The target is a PRC-barrel domain-containing protein from Bacillota.

Target sequence, possibly a single domain of the protein: MKANILLNVAVVSQKNGRRHGLVKSLVVVNHVVQYLVISTGGLFSKAQIFKPENIIDVNYKRLIIASEKDIIKIEGKKVKTYLEEAFPLMDYPVVDKNGEAFGHIVNATIEDGSFIISEYEISRSFFDDIDHGFAIIPAAELDYRDQVLHYQKEMFDLRFEKQGTGIANKLLGAK

Starting minibinder sequence: PSEETIEENRRVYLRGLSAALKMAMEFYMAQTDDEGELEKIFEELSKEVTEKALAYGVSEESIAAALAAVLAELQQ

Computed backbone of the complex, before any changes:
Amino acid sequence: MKANILLNVAVVSQKNGRRHGLVKSLVVVNHVVQYLVISTGGLFSKAQIFKPENIIDVNYKRLIIASEKDIIKIEGKKVKTYLEEAFPLMDYPVVDKNGEAFGHIVNATIEDGSFIISEYEISRSFFDDIDHGFAIIPAAELDYRDQVLHYQKEMFDLRFEKQGTGIANKLLGAK
Amino acid sequence: PSEETIEENRRVYLRGLSAALKMAMEFYMAQTDDEGELEKIFEELSKEVTEKALAYGVSEESIAAALAAVLAELQQ
């Protein structure tokens, strides 16, 4: 499944029938979605967190968990460790192997059940996105360190959604 | 490298540091409602973000703006 289908969906507890808010963030550790963050919205909203293993069902507008007790707390000492290992998936910055700006995450492909990420979709620039679509990068080719993702391969190794089928290519070829 | 490229790289690293800070604070906010404890944690993490961003060449003005934006987002 694509990661974006999990965002901005309402989280509902089957047991109490209550809506707990919208999924606002997917937290990734070692290329696995480990946590989902819920925002209730409003002036005094709190962050609430649950694990993907507690998801019973996902449809186009809602995500169902079995019980409100599936909303968990993470131990404070472990949160600092997660700063070194975890990142929020969407819009997260990527640099190349020289540390120069590469792009940012716009989506990911997630395995059902395990929530392992197999590939990321990276926006590189407005014009690249129009011409080639997003860069498709296998998870093994990105390394998280120093609070940024690092693309480890050469620029000529990049694969794109729309290899050679961009709007600019079509316009030039149609003349 | 051009000055424009150097500036863009600085913005990218500050964006990553800011996103990580916000995520960490959301995790702590899910654990406790103690505002005094959360303030201490935010101050400690902001100090770490500031030190890393300064070492990378980010201006103090940009760092202060990013920290204020994170705090504003957390309070919504």
């Amino acid at each position: 499944m694509k990661a974006n289908i999990l965002l901005n969906v309402a989280v509902v507890s089957q047991k109490n029938g209550r809506r707990h808010g919208l999924v606002k963030s997917l937290v990734v550790v070692n290329h696995v979605v480990q946590y989902l963050v819920i925002s209730t919205g409003g002036l005094f909203s709190k962050a609430q967190i649950f694990k993907p293993e507690n998801i019973i069902d996902v449809n186009y507008k809602r995500l169902i968990i079995a019980s409100e007790k599936d909303i968990i707390k993470i131990e404070g000492k472990k949160v600092k460790t997660y700063l070194e290992e975890a990142f929020p998936l969407m819009d997260y910055p990527v640099v190349d192997k020289n540390g120069e700006a590469f792009g940012h995450i716009v989506n990911a492909t997630i395995e059902d059940g395990s929530f392992i990420i197999s590939e990321y979709e990276i926006s590189r620039s407005f014009f690249d996105d129009i011409d080639h679509g997003f860069a498709i990068i296998p998870a093994a080719e990105l390394d998280y360190r120093d609070q940024v993702l690092h693309y480890q391969k050469e620029m000529f190794d990049l694969r794109f959604e729309k290899q050679g089928t961009g709007i600019a290519n079509k316009l030039l070829g149609a003349k | 490298p051009s000055e424009e490229t150097i500036e863009e790289n600085r913005r990218v690293y500050l964006r990553g540091l800011s996103a990580a800070l916000k995520m960490a604070m959301e995790f702590y906010m899910a654990q406790t409602d103690d505002e005094g404890e959360l303030e201490k944690i935010f101050e400690e993490l902001s100090k770490e973000v500031t030190e890393k961003a300064l070492a990378y060449g980010v201006s103090e003005e940009s760092i202060a703006a990013a920290l204020a934006a994170v705090l504003a987002e957390l309070q919504q």

All structures and binding effects described here are computed estimates that would need to be confirmed by experiment.

The first candidate carries the binder swap Tyr28→Gln and ranks about level with the starting design. Tyr28, on helix 1, lies against target Gly76 and Val79 and hydrogen-bonds to the Gly76 backbone. Glutamine keeps only the Val79 contact, and binder Arg15 and Gln31 lose their bonds to target Asp91 and Gly76, respectively. The ring appears dispensable, but the swap is not retained.

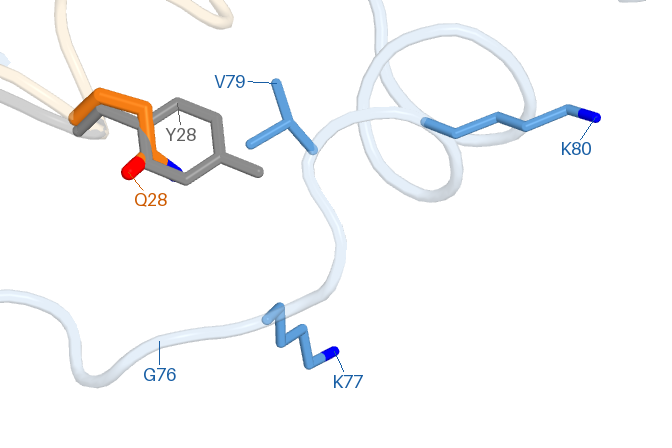
Tyr28→Gln, with the old side chain in gray, the new one in orange and target Gly76, Lys77, Val79 and Lys80 in blue. Each close-up shows one of several predicted models, with close polar atoms joined by dashes; only those that persist from model to model count as bonds in the text.

With Lys52→His on helix 2, predicted affinity falls sharply. Lysine hydrogen-bonds to target Gln147, whereas the histidine variant cannot be placed reliably on the target. A shorter, mostly neutral side chain might miss that bond, but the cause remains uncertain.

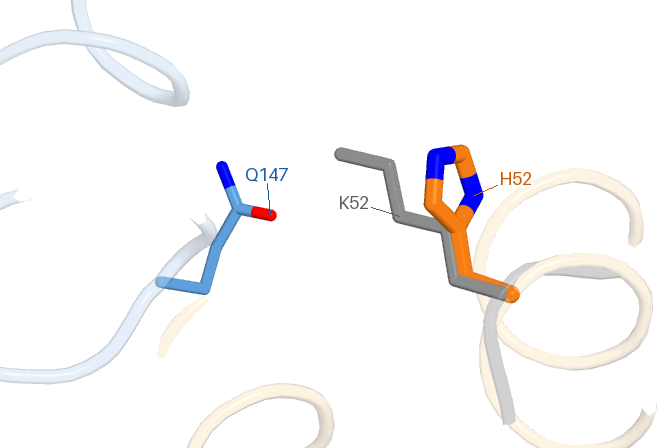
Lys52→His beside target Gln147, with the variant overlaid on the earlier design's pose.

Gln31→Glu, on helix 1, leaves predicted affinity essentially unchanged. Glutamine hydrogen-bonds to the backbone of target Ile74, Glu75 and Gly76. Glutamate, whose charged side chain cannot donate hydrogen bonds, keeps the Gly76 bond and still rests against Glu75. The fuller network therefore seems to add little, and the starting design stays in place.

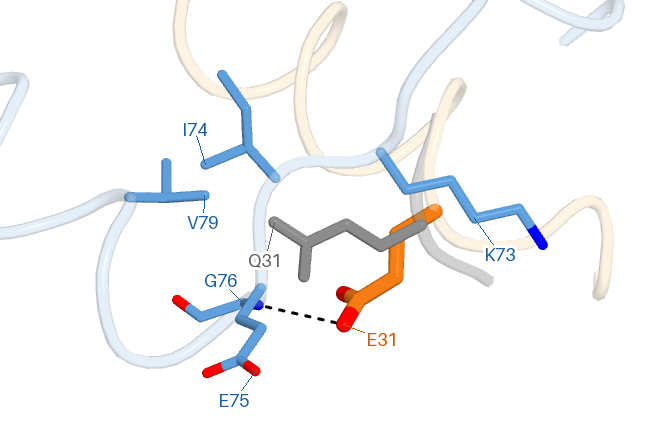
Gln31→Glu with target Lys73, Ile74, Glu75, Gly76 and Val79.

The Arg15→Tyr candidate is a poorer predicted binder. From helix 1, arginine hydrogen-bonds to the backbone of target Asp91 and lies along Asp91 and His104. A rigid ring may be unable to imitate this long, flexible donor, although the variant's modelled placement is too uncertain to show it.

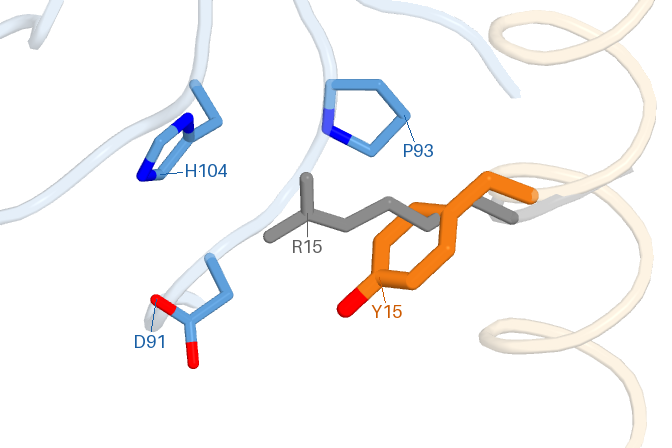
Arg15→Tyr near target Asp91, Pro93 and His104.

Ala20→Trp, on helix 1, ranks higher and becomes the best design so far. Alanine only grazes target Leu83, Tyr92 and Gln147. Tryptophan settles against Leu83 and Gln147 and hydrogen-bonds to the Leu83 backbone, while binder Phe27 also gains contact with Leu83. Reaching the target with a hydrogen-bond donor plausibly outweighs the bonds that binder Arg15, Tyr28 and Gln31 lose to target Asp91, Gly76 and Ile74, respectively.

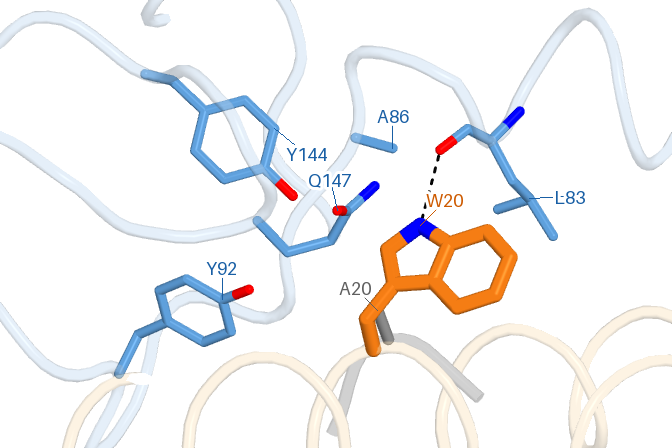
Ala20→Trp among target Leu83, Ala86, Tyr92, Tyr144 and Gln147.

Combining Phe27→Ala with Ala30→Glu, both on helix 1, gives a candidate far inferior by the score. Phenylalanine sits in a hydrophobic patch formed by target Val27, Tyr35, Ile49, Ile74 and Leu83; alanine merely brushes Ile74. Binder Glu30 trades contact with target Ile49 for Ala47, bonding to its backbone. New hydrogen bonds from binder Gln31 and Lys52 do not compensate. Emptying the patch is a likely cost, but the two swaps cannot be separated.

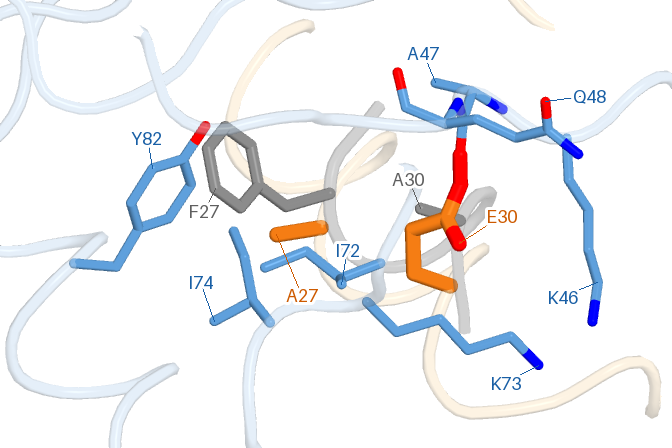
Phe27→Ala and Ala30→Glu with target residues including Ala47, Ile74 and Tyr82.

Predicted affinity falls when Ala30→Ile is made alone. Alanine touches target Ile49, and isoleucine extends that contact to Ala47, Gln48 and Lys73. The added contacts do not explain the decline; one possibility is that a bulky, branched side chain hinders close seating of the helix.

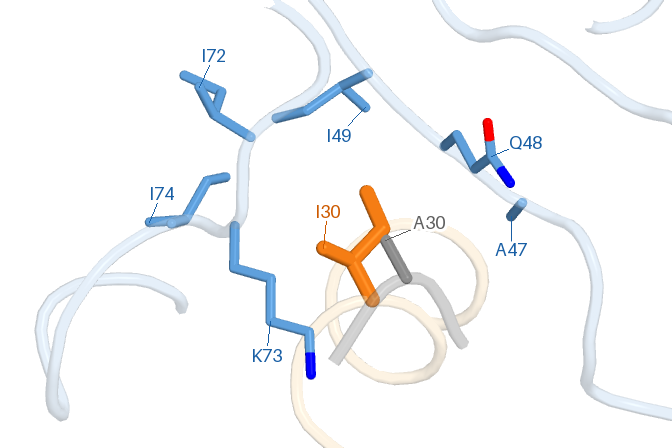
Ala30→Ile with target residues including Ala47, Gln48, Ile49 and Lys73.

A candidate bearing Trp20→Leu and Ala30→Leu ranks much lower. Binder Leu20 meets target Phe87, Tyr92 and Gln147 but cannot supply the hydrogen bond to Leu83. Binder Leu30 touches target Ala47 as well as Ile49. Meanwhile, binder Phe27 loses target Tyr35, Ile49 and Leu83 while gaining Val79, and binder Glu26 forms a salt bridge with target Lys24. The missing bond and the altered ring contacts may both contribute.

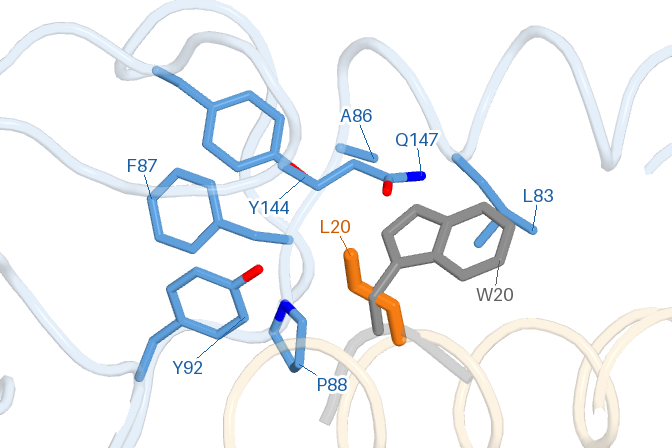
Trp20→Leu with target residues including Leu83, Phe87, Tyr92 and Gln147.

Tyr13→Phe yields a comparable predicted binder and is not carried forward. Either ring at this helix 1 position rests on target Val148, suggesting that the tyrosine hydroxyl contributes little.

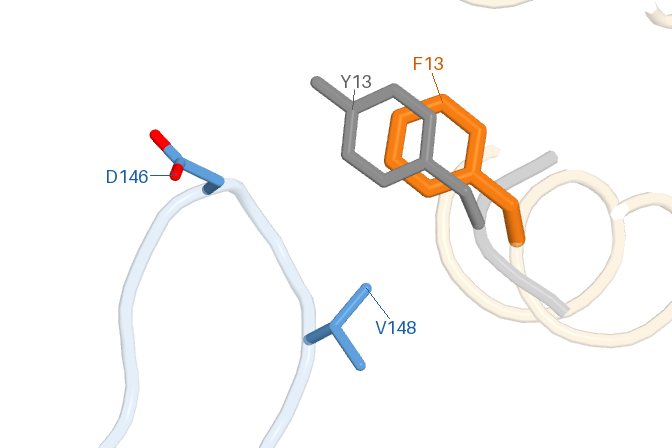
Tyr13→Phe beside target Asp146 and Val148.

With Gln31→Ile, predicted affinity rises, and the swap joins Trp20 in the best design so far. Glutamine's remaining hydrogen bond, to the backbone of target Gly76, gives way to nonpolar contact with target Ile74. Binder Arg15 also recovers its bond to target Asp91. Together with the neutral glutamate result, this suggests that hydrophobic contact is worth more here than polar bonds that must compete with water.

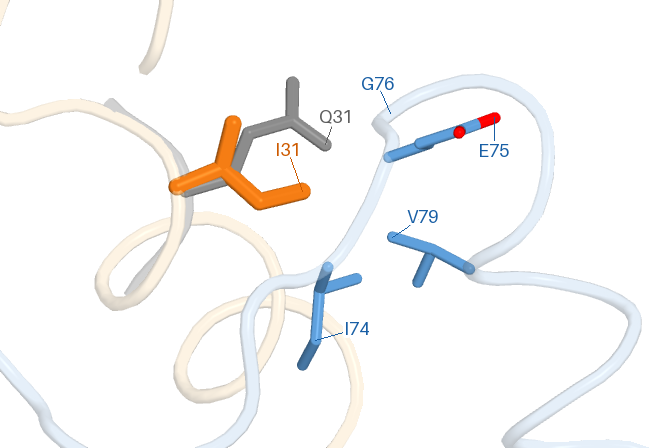
Gln31→Ile with target Ile74, Glu75, Gly76 and Val79.

Phe27→Gly is inferior by the score to the best design so far. The ring contacts target Val27, Tyr35, Ile49, Ile74, Tyr82 and Leu83, whereas glycine scarcely reaches Ile74 and Tyr82. Binder Met23 picks up interactions with target Tyr82, but binder Arg15, Glu26 and Ala30 lose some of theirs. Glycine probably leaves the hydrophobic patch unfilled and may also loosen the helix.

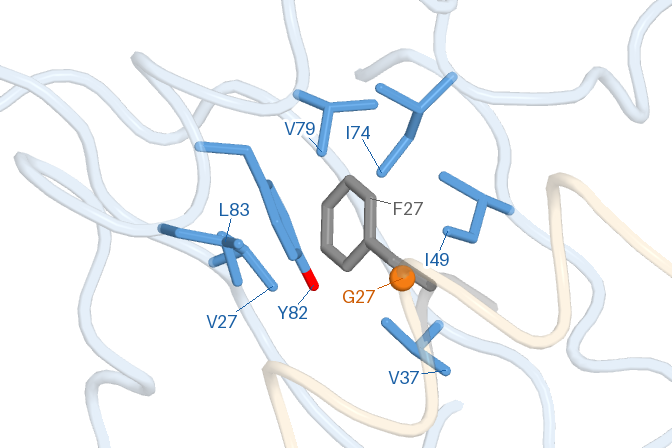
Phe27→Gly with target residues including Val27, Ile49, Ile74, Tyr82 and Leu83.

The Phe27→Asn candidate ranks lower. Asparagine stays in touch with target Ile49, Tyr82 and Leu83 and hydrogen-bonds to Tyr82, but gives up Val27, Tyr35 and Ile74. The backbone bond between binder Gln76 and target Gly42 also disappears. A small polar group apparently cannot replace the ring's broad nonpolar surface.

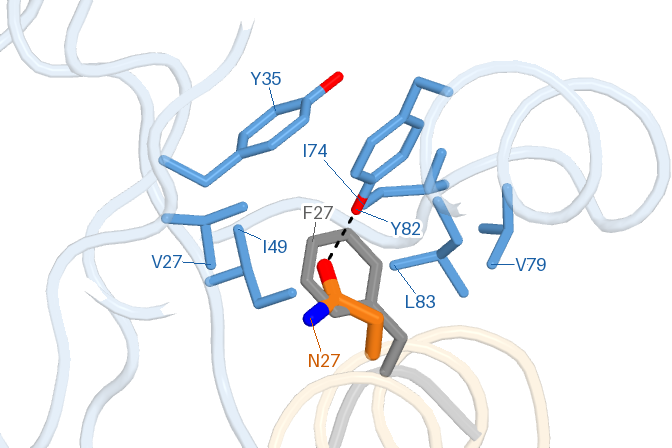
Phe27→Asn with target residues including Tyr35, Ile49, Tyr82 and Leu83.

Together, Ala24→Gly and Ala30→Leu make a much poorer predicted binder. Binder position 24, on helix 1, only skims target Leu83 with either residue. Leucine adds target Ile74 to alanine's contacts with Ala47 and Ile49. Binder Glu26 exchanges target Val37 for a salt bridge with Lys24, and binder Phe27 loses target Tyr35 and Ile49. Because both Leu30 candidates share that loss, leucine may crowd the ring, though a cost from glycine's flexibility cannot be excluded.

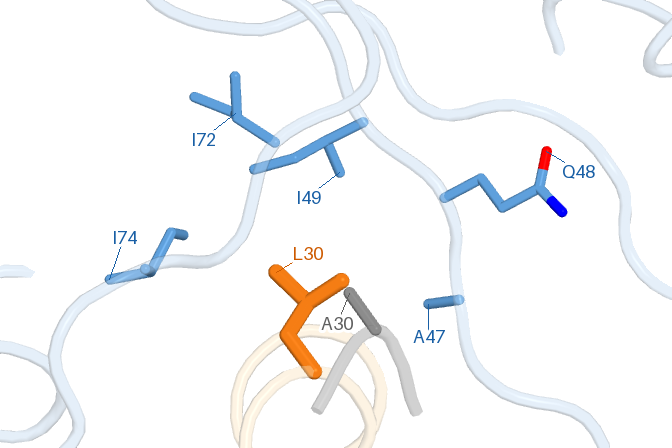
Ala30→Leu with target Ala47, Gln48, Ile49, Ile72 and Ile74.

For Arg15→Asn paired with Met23→Tyr, predicted affinity falls steeply. Asparagine loses the bond to target Asp91 and the contact with His104, and hardly reaches Pro93. Flexible methionine, on helix 1, fits among target Val27, Leu83, Ala86, Phe87 and Pro88, whereas tyrosine meets only Ser25 and Pro88. A new salt bridge between binder Asp33 and target Lys46 does not offset these changes. Either swap, or both, could be responsible.

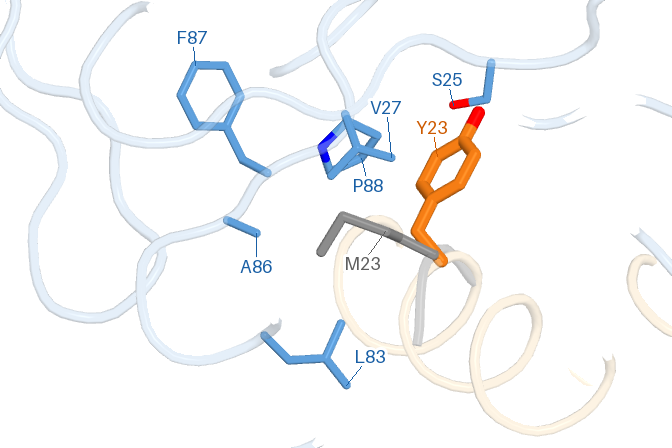
Met23→Tyr with target Ser25, Val27, Leu83, Ala86, Phe87 and Pro88.

Combining Gly16→Ala with Glu26→Asp gives a candidate superior by the score, and both helix 1 swaps are carried forward. Alanine preserves the backbone hydrogen bond to target Tyr92 and sets a methyl group against Tyr92 and Pro93; it also generally favors helices more than glycine does. Aspartate keeps the contact with target Val37 and adds a salt bridge to Lys24. Binder Arg15 loses its bond to target Asp91. Both swaps could help, but neither is tested alone.

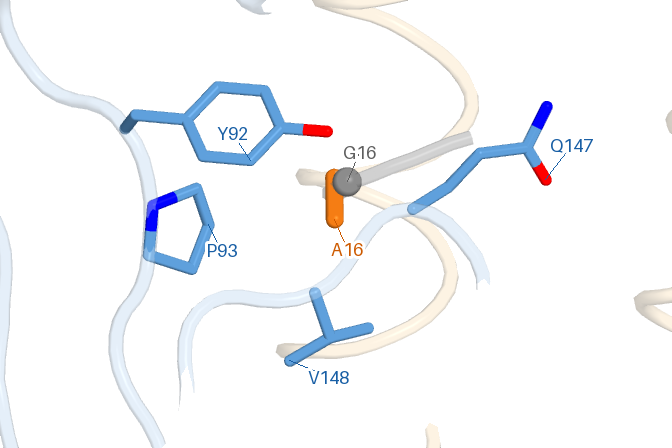
Gly16→Ala with target Tyr92, Pro93, Gln147 and Val148.

A candidate with Glu48→Asp and Gln76→Leu ranks about the same and is set aside. On binder helix 2, Glu48 forms a salt bridge with target Lys80 that the shorter aspartate does not sustain. At the binder's C-terminus, glutamine lightly brushes target Gly42, and leucine finds no lasting partner. Neither interaction appears decisive, although opposing effects could cancel.

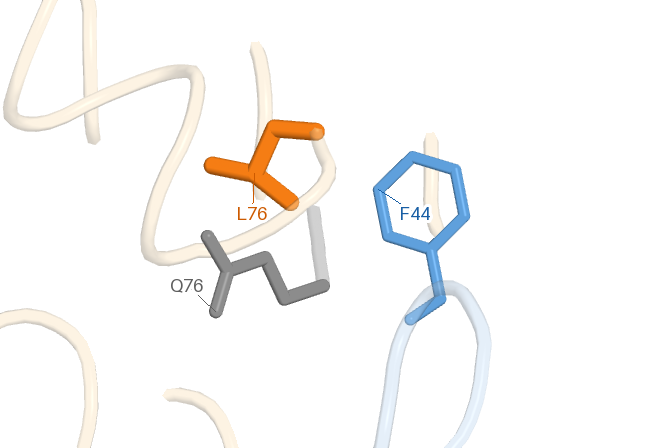
Gln76→Leu near target Phe44, with the old binder overlaid on the new pose.

Trp20→Asn produces a better predicted binder and is retained. Tryptophan's contacts with target Leu83 and Gln147 give way to hydrogen bonds with the target's Tyr92 and Tyr144, and asparagine also lies against Tyr92. Binder Arg15 regains target Asp91 and Pro93, and binder Met23 regains target Leu83, while binder Ala16 loses target Tyr92 and binder Phe27 loses target Val27. Hydrogen bonding seems to matter more than bulk at this position, since tryptophan and asparagine side chains offer it and those of alanine and leucine do not.

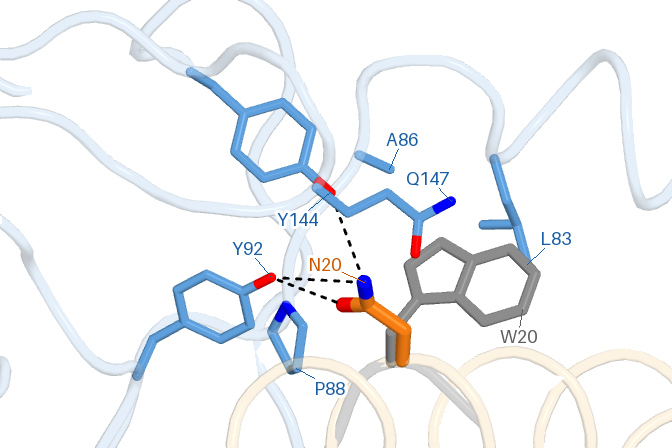
Trp20→Asn with target residues including Leu83, Tyr92, Tyr144 and Gln147.

The best design overall carries Gly16→Ala, Ala20→Asn, Glu26→Asp and Gln31→Ile. It ranks far higher than the starting design, and its interface is predicted with confidence.

Final sequence: PSEETIEENRRVYLRALSANLKMAMDFYMAITDDEGELEKIFEELSKEVTEKALAYGVSEESIAAALAAVLAELQQ

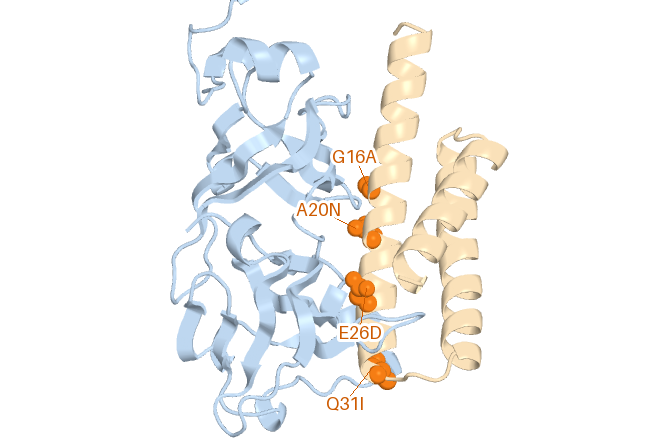
The final complex, with the target in pale blue, the binder in pale orange and side chains that differ from the start as orange spheres.

The predictions favor an interface carried mainly by binder helix 1. Its hydrophobic center is binder Phe27, a large ring covering the patch around target Tyr35, Ile49, Ile74 and Tyr82. On the binder, it is best flanked by flexible, nonpolar Met23, small Ala30 and hydrophobic Ile31. Polar interactions are favored at binder position 20, where asparagine reaches target Tyr92 and Tyr144, and arginine is preferred at binder position 15, near target Asp91 and His104. Binder Ala16 and Asp26, facing target Pro93 and Lys24, are supported as a pair. Binder positions 13, 28, 48 and 76 tolerate the swaps tried.

The predictions disfavor small or polar residues at binder position 27, larger side chains at 30, tyrosine at 15 and histidine in place of Lys52. Binder Asn15, Leu20, Tyr23 and Gly24 also warrant caution, although each appears only alongside another swap.